The target is a bacterial antibiotic biosynthesis monooxygenase, and the starting design is a minibinder of 82 residues and three helices.

Target sequence: MSNALTWIVLMSVRDGELDNARTLMREMVESTQAEPGTLAYEWFLTEDSSTCHLYERYADSDAAMVHIGTFGQKYAERFMGCFEPTNVHVYGEPSAEARTALDEFDATYFGTFGGFFR

Starting design: RKEKISIRFYYFAIEQFFNRVKKNGKISDKTLEKLEKMLEKFEEMIEKADLDEKERKKFEKALRELQEKFEKLKEKFEEKKR

In silico complex, binder last:
């Protein structure tokens, strides 16, 4: 039914980089809001701000590829200056192209088992 | 294990930086300095990470390939300055 592709990037915030991370997050949120195929893009911090989870939901794999392209072109270097990614968990059924891209991040894949999204 | 994912993200960042330079066709001292620092950081990440032998060899090979690519870019820059 749904072609949606969802993933979570689990990461730590580098020591002393929280202000930069917040600035970058706000820029990435603004940029991502302009992507018509991005349905959710939410950043979450632990109370001590040491750990960050980024939840992303795309209407389909093509929408996901647009975002990955923009991330690579504009934000990847700065992102690595602020964060240390530790896991990427992908939910849904990515296209072959999207899978190839997500494999570069050593993603773990979870196919649909049931449930719904509103 | 977790360190492996950070290394892969950083590799992606370096590759995208090279692609941006290639697409724009413009090379500067600032561009070269930035790439050099990124490669130094990538090497440091590989050295510090708790990797098994197979993973270490793969990342070390990736590092060497990026270093070769960087040296070729430097040669083009020196030629262009003349």

The binder lays its first helix across a target surface made of helical segments and a neighbouring strand. Binder Phe9 and Phe12 sit against a hydrophobic patch that includes target Phe71 and Phe105. Binder Lys4 pairs with target Asp106, and the second helix reaches target Glu77 through Lys34 and Met38. All structures and binding effects described here are computed, and none has been measured.

## Step 1: F12V

With F12V, predicted affinity for the target worsens sharply. In the first helix, Phe12 rests against target Phe71, Gly72, Ala76 and Phe105, whereas the valine variant has no reliable placement. Valine is probably too short to fill that space, and it is not kept.

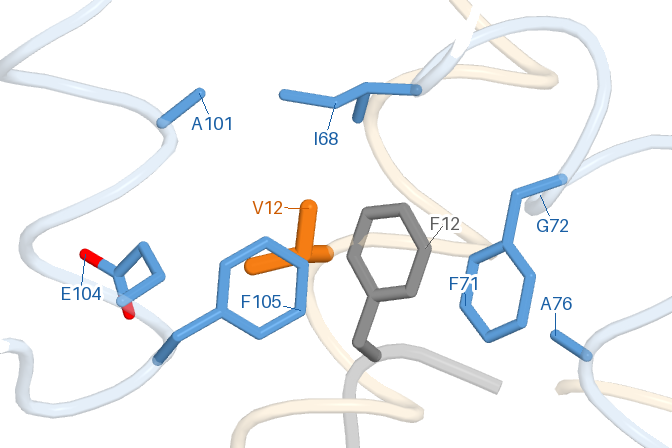
F12V, with the old side chain in gray, the new one in orange and target residues, including Phe71, Gly72, Ala76 and Phe105, in blue. Dashes in these pictures mark polar contacts in a single prediction; the text counts only contacts that most of the models share.

## Step 2: Q16N

For the Q16N variant, the predicted strength of binding grows. Both glutamine and asparagine at this first-helix position lie against target Gly72. The shorter amide may fit the helix surface more neatly, although the contacts do not explain the gain. This variant becomes the parent sequence.

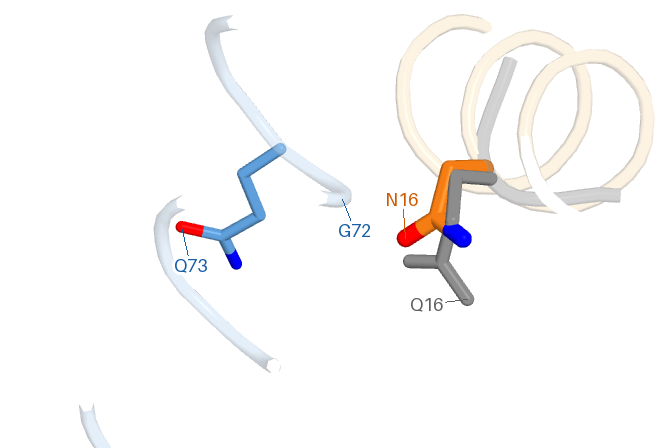
Q16N beside target Gly72 and Gln73.

## Step 3: K4S, I5V, F12G and K23R

With K4S, I5V, F12G and K23R, all in the first helix, the modelled interface is likely far worse than that of the parent sequence. Ser4 loses the salt bridge to target Asp106, Val5 retains only target Thr86, and Gly12 merely grazes the target. The binder shifts, and Arg23 pairs with target Glu97. Removing the Phe12 ring is a plausible cause, though not isolated here. The set is discarded.

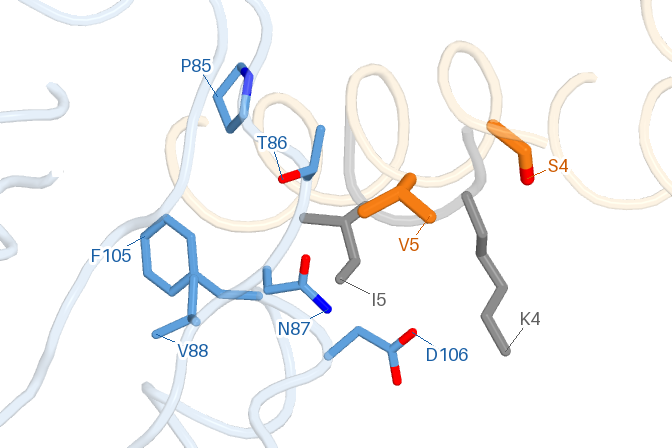
I5V and K4S near target Pro85, Thr86, Asn87 and Asp106.

## Step 4: F12R

In terms of predicted binding, F12R is a large setback from the parent sequence. Phe12, which in the parent also reaches target Ile68, gives way to a flexible, charged side chain, and no dependable binding arrangement emerges. The hydrophobic site probably cannot compensate for burying a charge. Phe12 stays.

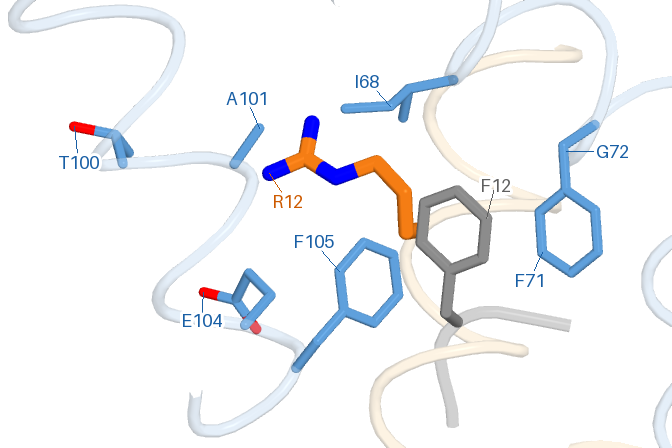
F12R among target Ile68, Phe71, Gly72 and Phe105.

## Step 5: Y10L, F12Y and N16E

With Y10L, F12Y and N16E, computed affinity falls steeply. These first-helix positions previously met target Met80, the patch around Phe71, and Gly72, respectively, but the variant cannot be placed with confidence. A buried hydroxyl at position 12 or a new charge at 16 could be responsible. None of the three is retained.

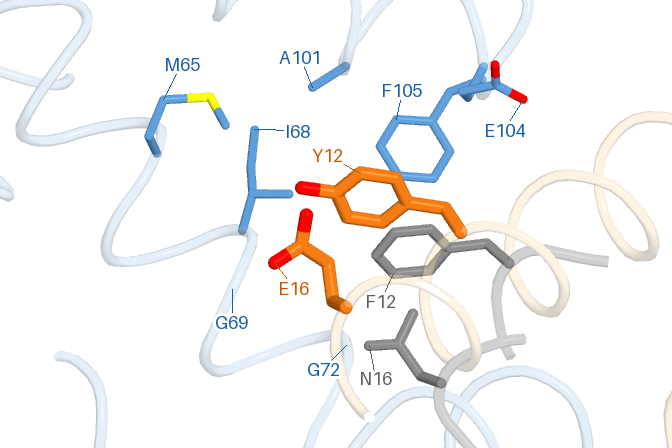
F12Y and N16E near target Ile68, Gly72 and Phe105.

## Step 6: K41E

For the K41E variant, the expected strength of binding stays about the same. Lys41, in the second helix, lies near the similarly charged target Arg14. Glutamate removes that potential repulsion but forms no lasting contact. The parent sequence is unchanged.

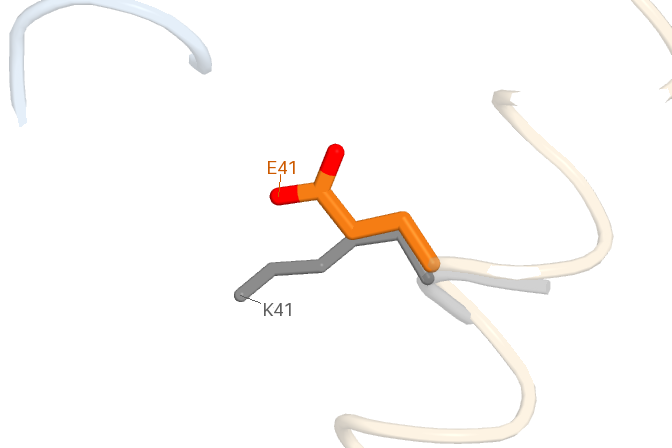
K41E, with no target residue close enough to be drawn.

## Step 7: K2P, I5T and R8K

With K2P, I5T and R8K, the modelled interface is likely better than that of the parent sequence. In the opening loop, Pro2 gives up contact with target Thr86, which binder Glu3 takes over. In the first helix, Thr5 keeps isoleucine's packing against target Pro85, Thr86 and Asn87 and adds hydrogen bonds to Asp106 and the Thr86 backbone. Lys8 forms a salt bridge with target Asp106, and binder Ser6 gains a backbone hydrogen bond with target Pro85.

This richer polar network may explain the gain, though no substitution can be credited alone. All three are carried forward.

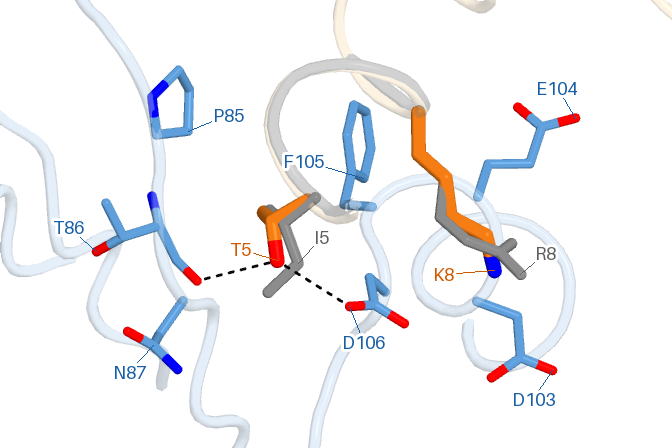
I5T and R8K beside target Pro85, Thr86, Asn87, Glu104 and Asp106.

## Step 8: K72E

In terms of predicted binding, K72E is neither a clear gain nor a clear loss. Binder position 72 is in the third helix, where neither lysine nor glutamate holds a target contact. The substitution is not adopted.

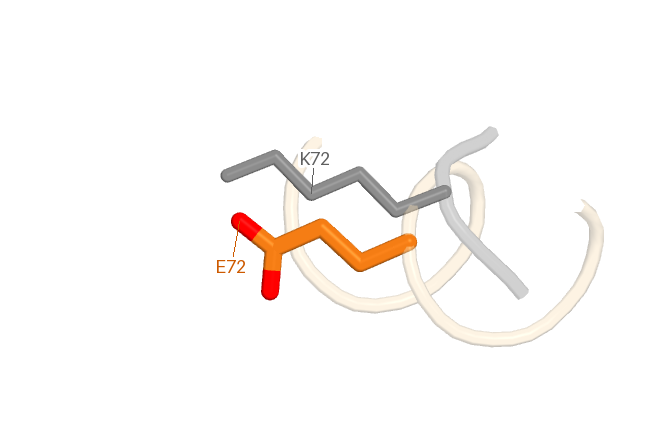
K72E, with no target residue near enough to appear.

## Step 9: F12E, K34V, K54E and Q67K

With F12E, K34V, K54E and Q67K, predicted affinity worsens greatly. The variant has no reliable placement. Glu12 would put a charge in the hydrophobic patch, and Val34 cannot reproduce the salt bridge to target Glu77, while positions 54 and 67 in the third helix had no stable contacts to lose. Given the earlier results, position 12 is the main suspect. The set is dropped.

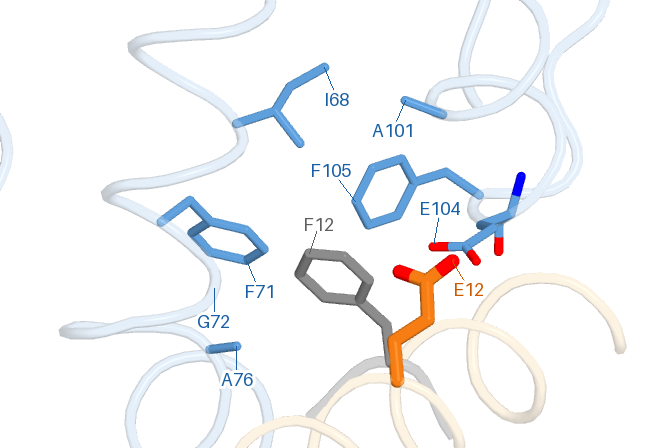
F12E laid onto the earlier design's pose, among target Ile68, Phe71, Ala76 and Phe105.

## Step 10: K4N, S6M and K8H

For the variant with K4N, S6M and K8H, the computed strength of binding shrinks. Asn4 and His8, in the first helix, both lose their salt bridges to target Asp106. Met6 lies against target Met80, Glu84 and Pro85 but lacks serine's hydrogen bonds to Pro85. The added packing apparently does not repay the combined polar losses, and the parent sequence stands.

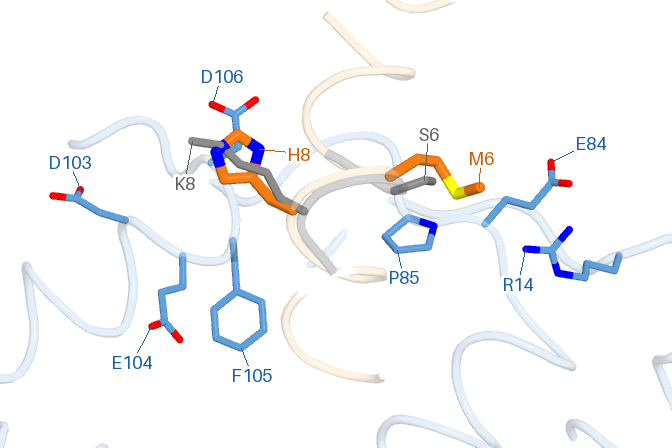
K8H and S6M near target Glu84, Pro85, Glu104 and Asp106.

## Step 11: A13Y, K23A and K34Q

With A13Y, K23A and K34Q, the modelled interface is likely much poorer than that of the parent sequence. Tyr13, in the first helix, keeps alanine's contact with target Ala76 and adds a hydrogen bond to Glu77. Ala23 loses only a glancing contact, but Gln34 gives up the salt bridge and most contact with target Glu77. Binder Phe12 also leaves target Ala76, and Met38 leaves Glu77, suggesting that the bulky tyrosine may push the surfaces apart. The set is not kept.

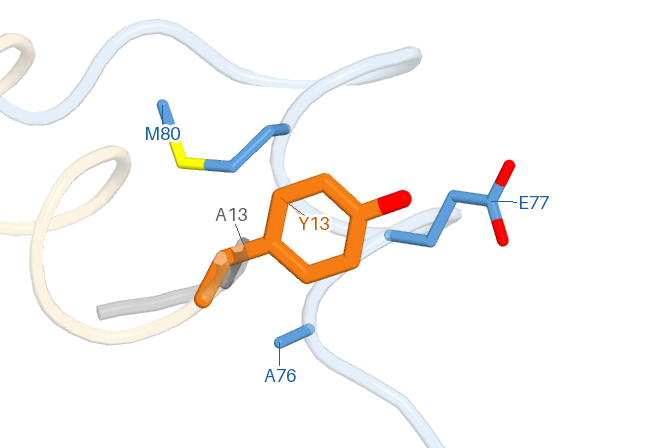
A13Y beside target Ala76, Glu77 and Met80.

## Step 12: Y10L, Y11K, K34I and K41E

In terms of predicted binding, the combination of Y10L, Y11K, K34I and K41E is an improvement over the parent sequence. In the first helix, Leu10 preserves the hydrophobic contact with target Met80, and position 11 remains unengaged. In the second, Ile34 rests against target Glu77 without the former salt bridge, and Glu41 now pairs with target Arg14.

Because K41E alone made little difference, any benefit from it probably depends on the surrounding sequence. All four enter the parent sequence.

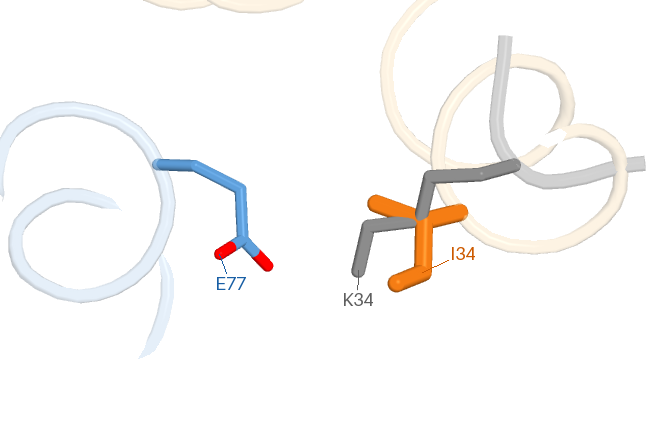
K34I beside target Glu77.

## Step 13: E3M, F12W, N16H and R20M

With E3M, F12W, N16H and R20M, expected affinity drops sharply. No trustworthy arrangement is found. Glu3 previously touched target Thr86 and Asn16 touched Gly72, while methionine cannot supply Arg20's hydrogen bond to the target Gln73 backbone. Tryptophan may also be too large for the Phe12 site, but these effects cannot be separated. The set is discarded.

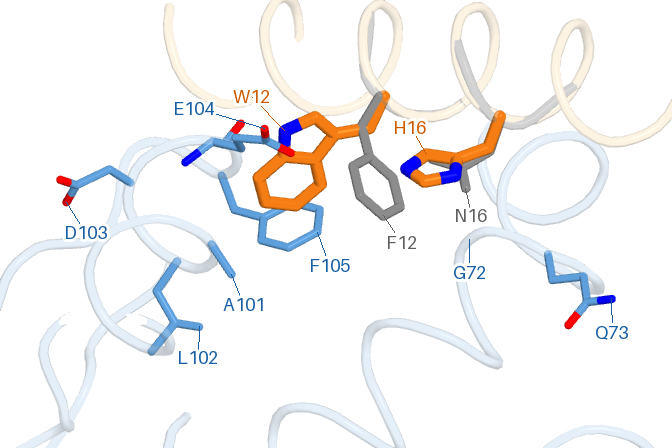
F12W and N16H laid onto the earlier design's pose, near target Gly72, Gln73, Glu104 and Phe105.

## Step 14: R82N

For the R82N variant, the predicted strength of binding persists at about the same level. This is the binder's C-terminal residue, and neither side chain engages the target steadily. Arg82 remains.

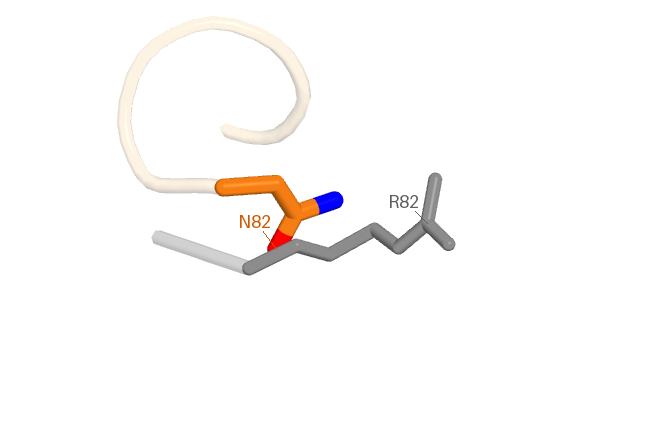
R82N, with no target residue within drawing range.

## Step 15: S6D, F12W and A13E

With S6D, F12W and A13E, the modelled interface is likely far worse than that of the parent sequence. The variant cannot be positioned reliably. Besides enlarging residue 12, it puts acids where small first-helix residues met target Pro85 and Ala76, near the target's own Glu84 and Glu77. Crowding and repulsion are both plausible, and the parent sequence is retained.

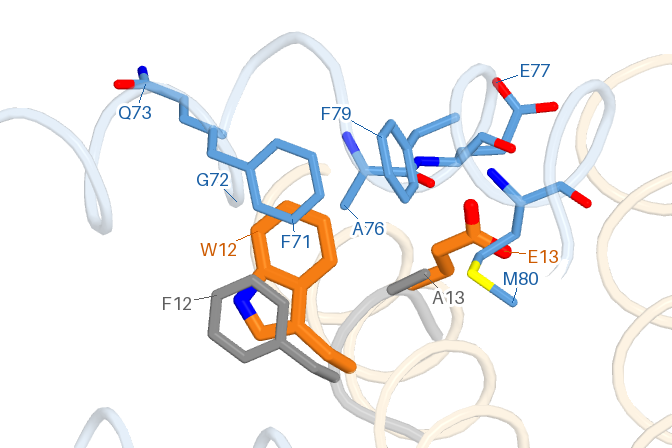
F12W and A13E laid onto the earlier design's pose, near target Phe71, Ala76, Glu77 and Met80.

## Step 16: K8W

In terms of predicted binding, K8W is roughly level with the parent sequence. Tryptophan keeps the packing against target Glu104, Phe105 and Asp106 but loses lysine's salt bridge to Asp106 and its hydrogen bond to the Asp103 backbone. The broad ring, or a new salt bridge from binder Lys11 to target Glu104, may compensate. Lys8 stays.

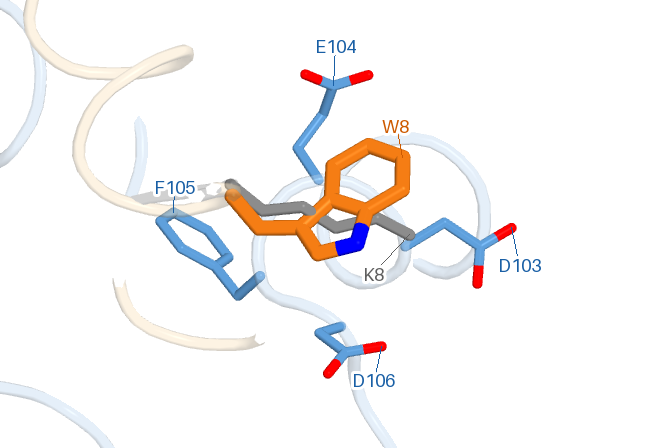
K8W beside target Asp103, Glu104, Phe105 and Asp106.

## Step 17: K8R, F9N and L10I

With K8R, F9N and L10I, computed affinity worsens markedly. The variant has no dependable placement. Arginine occupied position 8 in the starting design, and isoleucine is a conservative replacement beside target Met80. The likeliest cause, though not isolated, is exchanging Phe9 for a small polar residue against target Phe71, Phe79, Met80, Pro85, Val88 and Phe105. The set is not adopted.

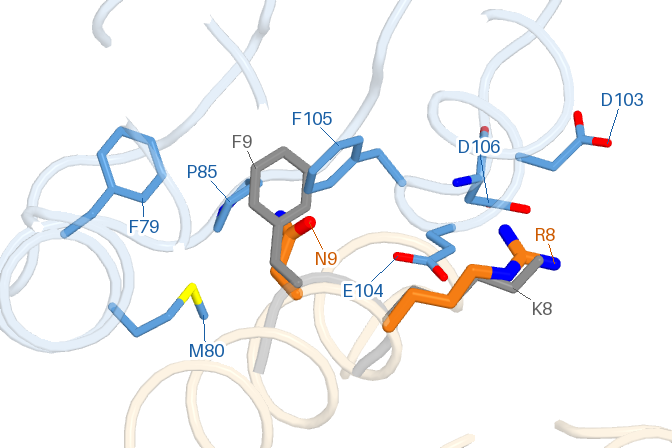
F9N and K8R laid onto the earlier design's pose, near target Phe79, Met80, Pro85, Phe105 and Asp106.

## The resulting design

The best design is the step 12 variant, which carries K2P, I5T, R8K, Y10L, Y11K, Q16N, K34I and K41E. Its interface is modelled with confidence, and it is predicted to bind far better than the starting design.

Final design: RPEKTSIKFLKFAIENFFNRVKKNGKISDKTLEILEKMLEEFEEMIEKADLDEKERKKFEKALRELQEKFEKLKEKFEEKKR

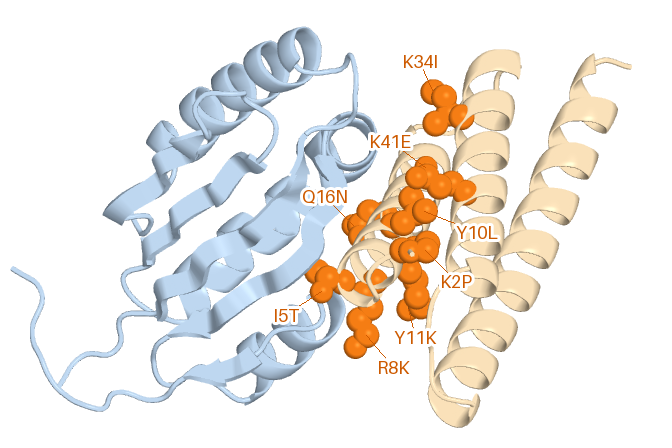
The whole final complex, with the target in pale blue, the binder in pale orange and side chains that differ from the start as orange spheres.

## What the predictions favor

The predictions favor phenylalanines at binder positions 9 and 12, set against the target's hydrophobic patch around Phe71 and Phe105. The evidence is strongest for Phe12, where valine and arginine each cause a large predicted loss alone, and every combination that replaces it also fares badly. Phe9 is changed only once, alongside other substitutions.

Around this core, the favored design has Thr5 and Ser6 hydrogen bonding to the target strand at Pro85 and Thr86, and Lys4 and Lys8 pairing with target Asp106, although position 8 also accepts tryptophan. Compact Ala13 and Asn16 face target Ala76 and Gly72, and Arg20 bonds to the target Gln73 backbone. Hydrophobic Leu10 meets target Met80, Ile34 and Met38 meet Glu77, and acidic Glu41 complements Arg14.

Changes at the distant binder positions 72 and 82 offer little. The predictions argue against replacing either phenylalanine and, less firmly, against bulky or acidic residues at positions 6 and 13 or removing several polar contacts with target Pro85 and Asp106 at once.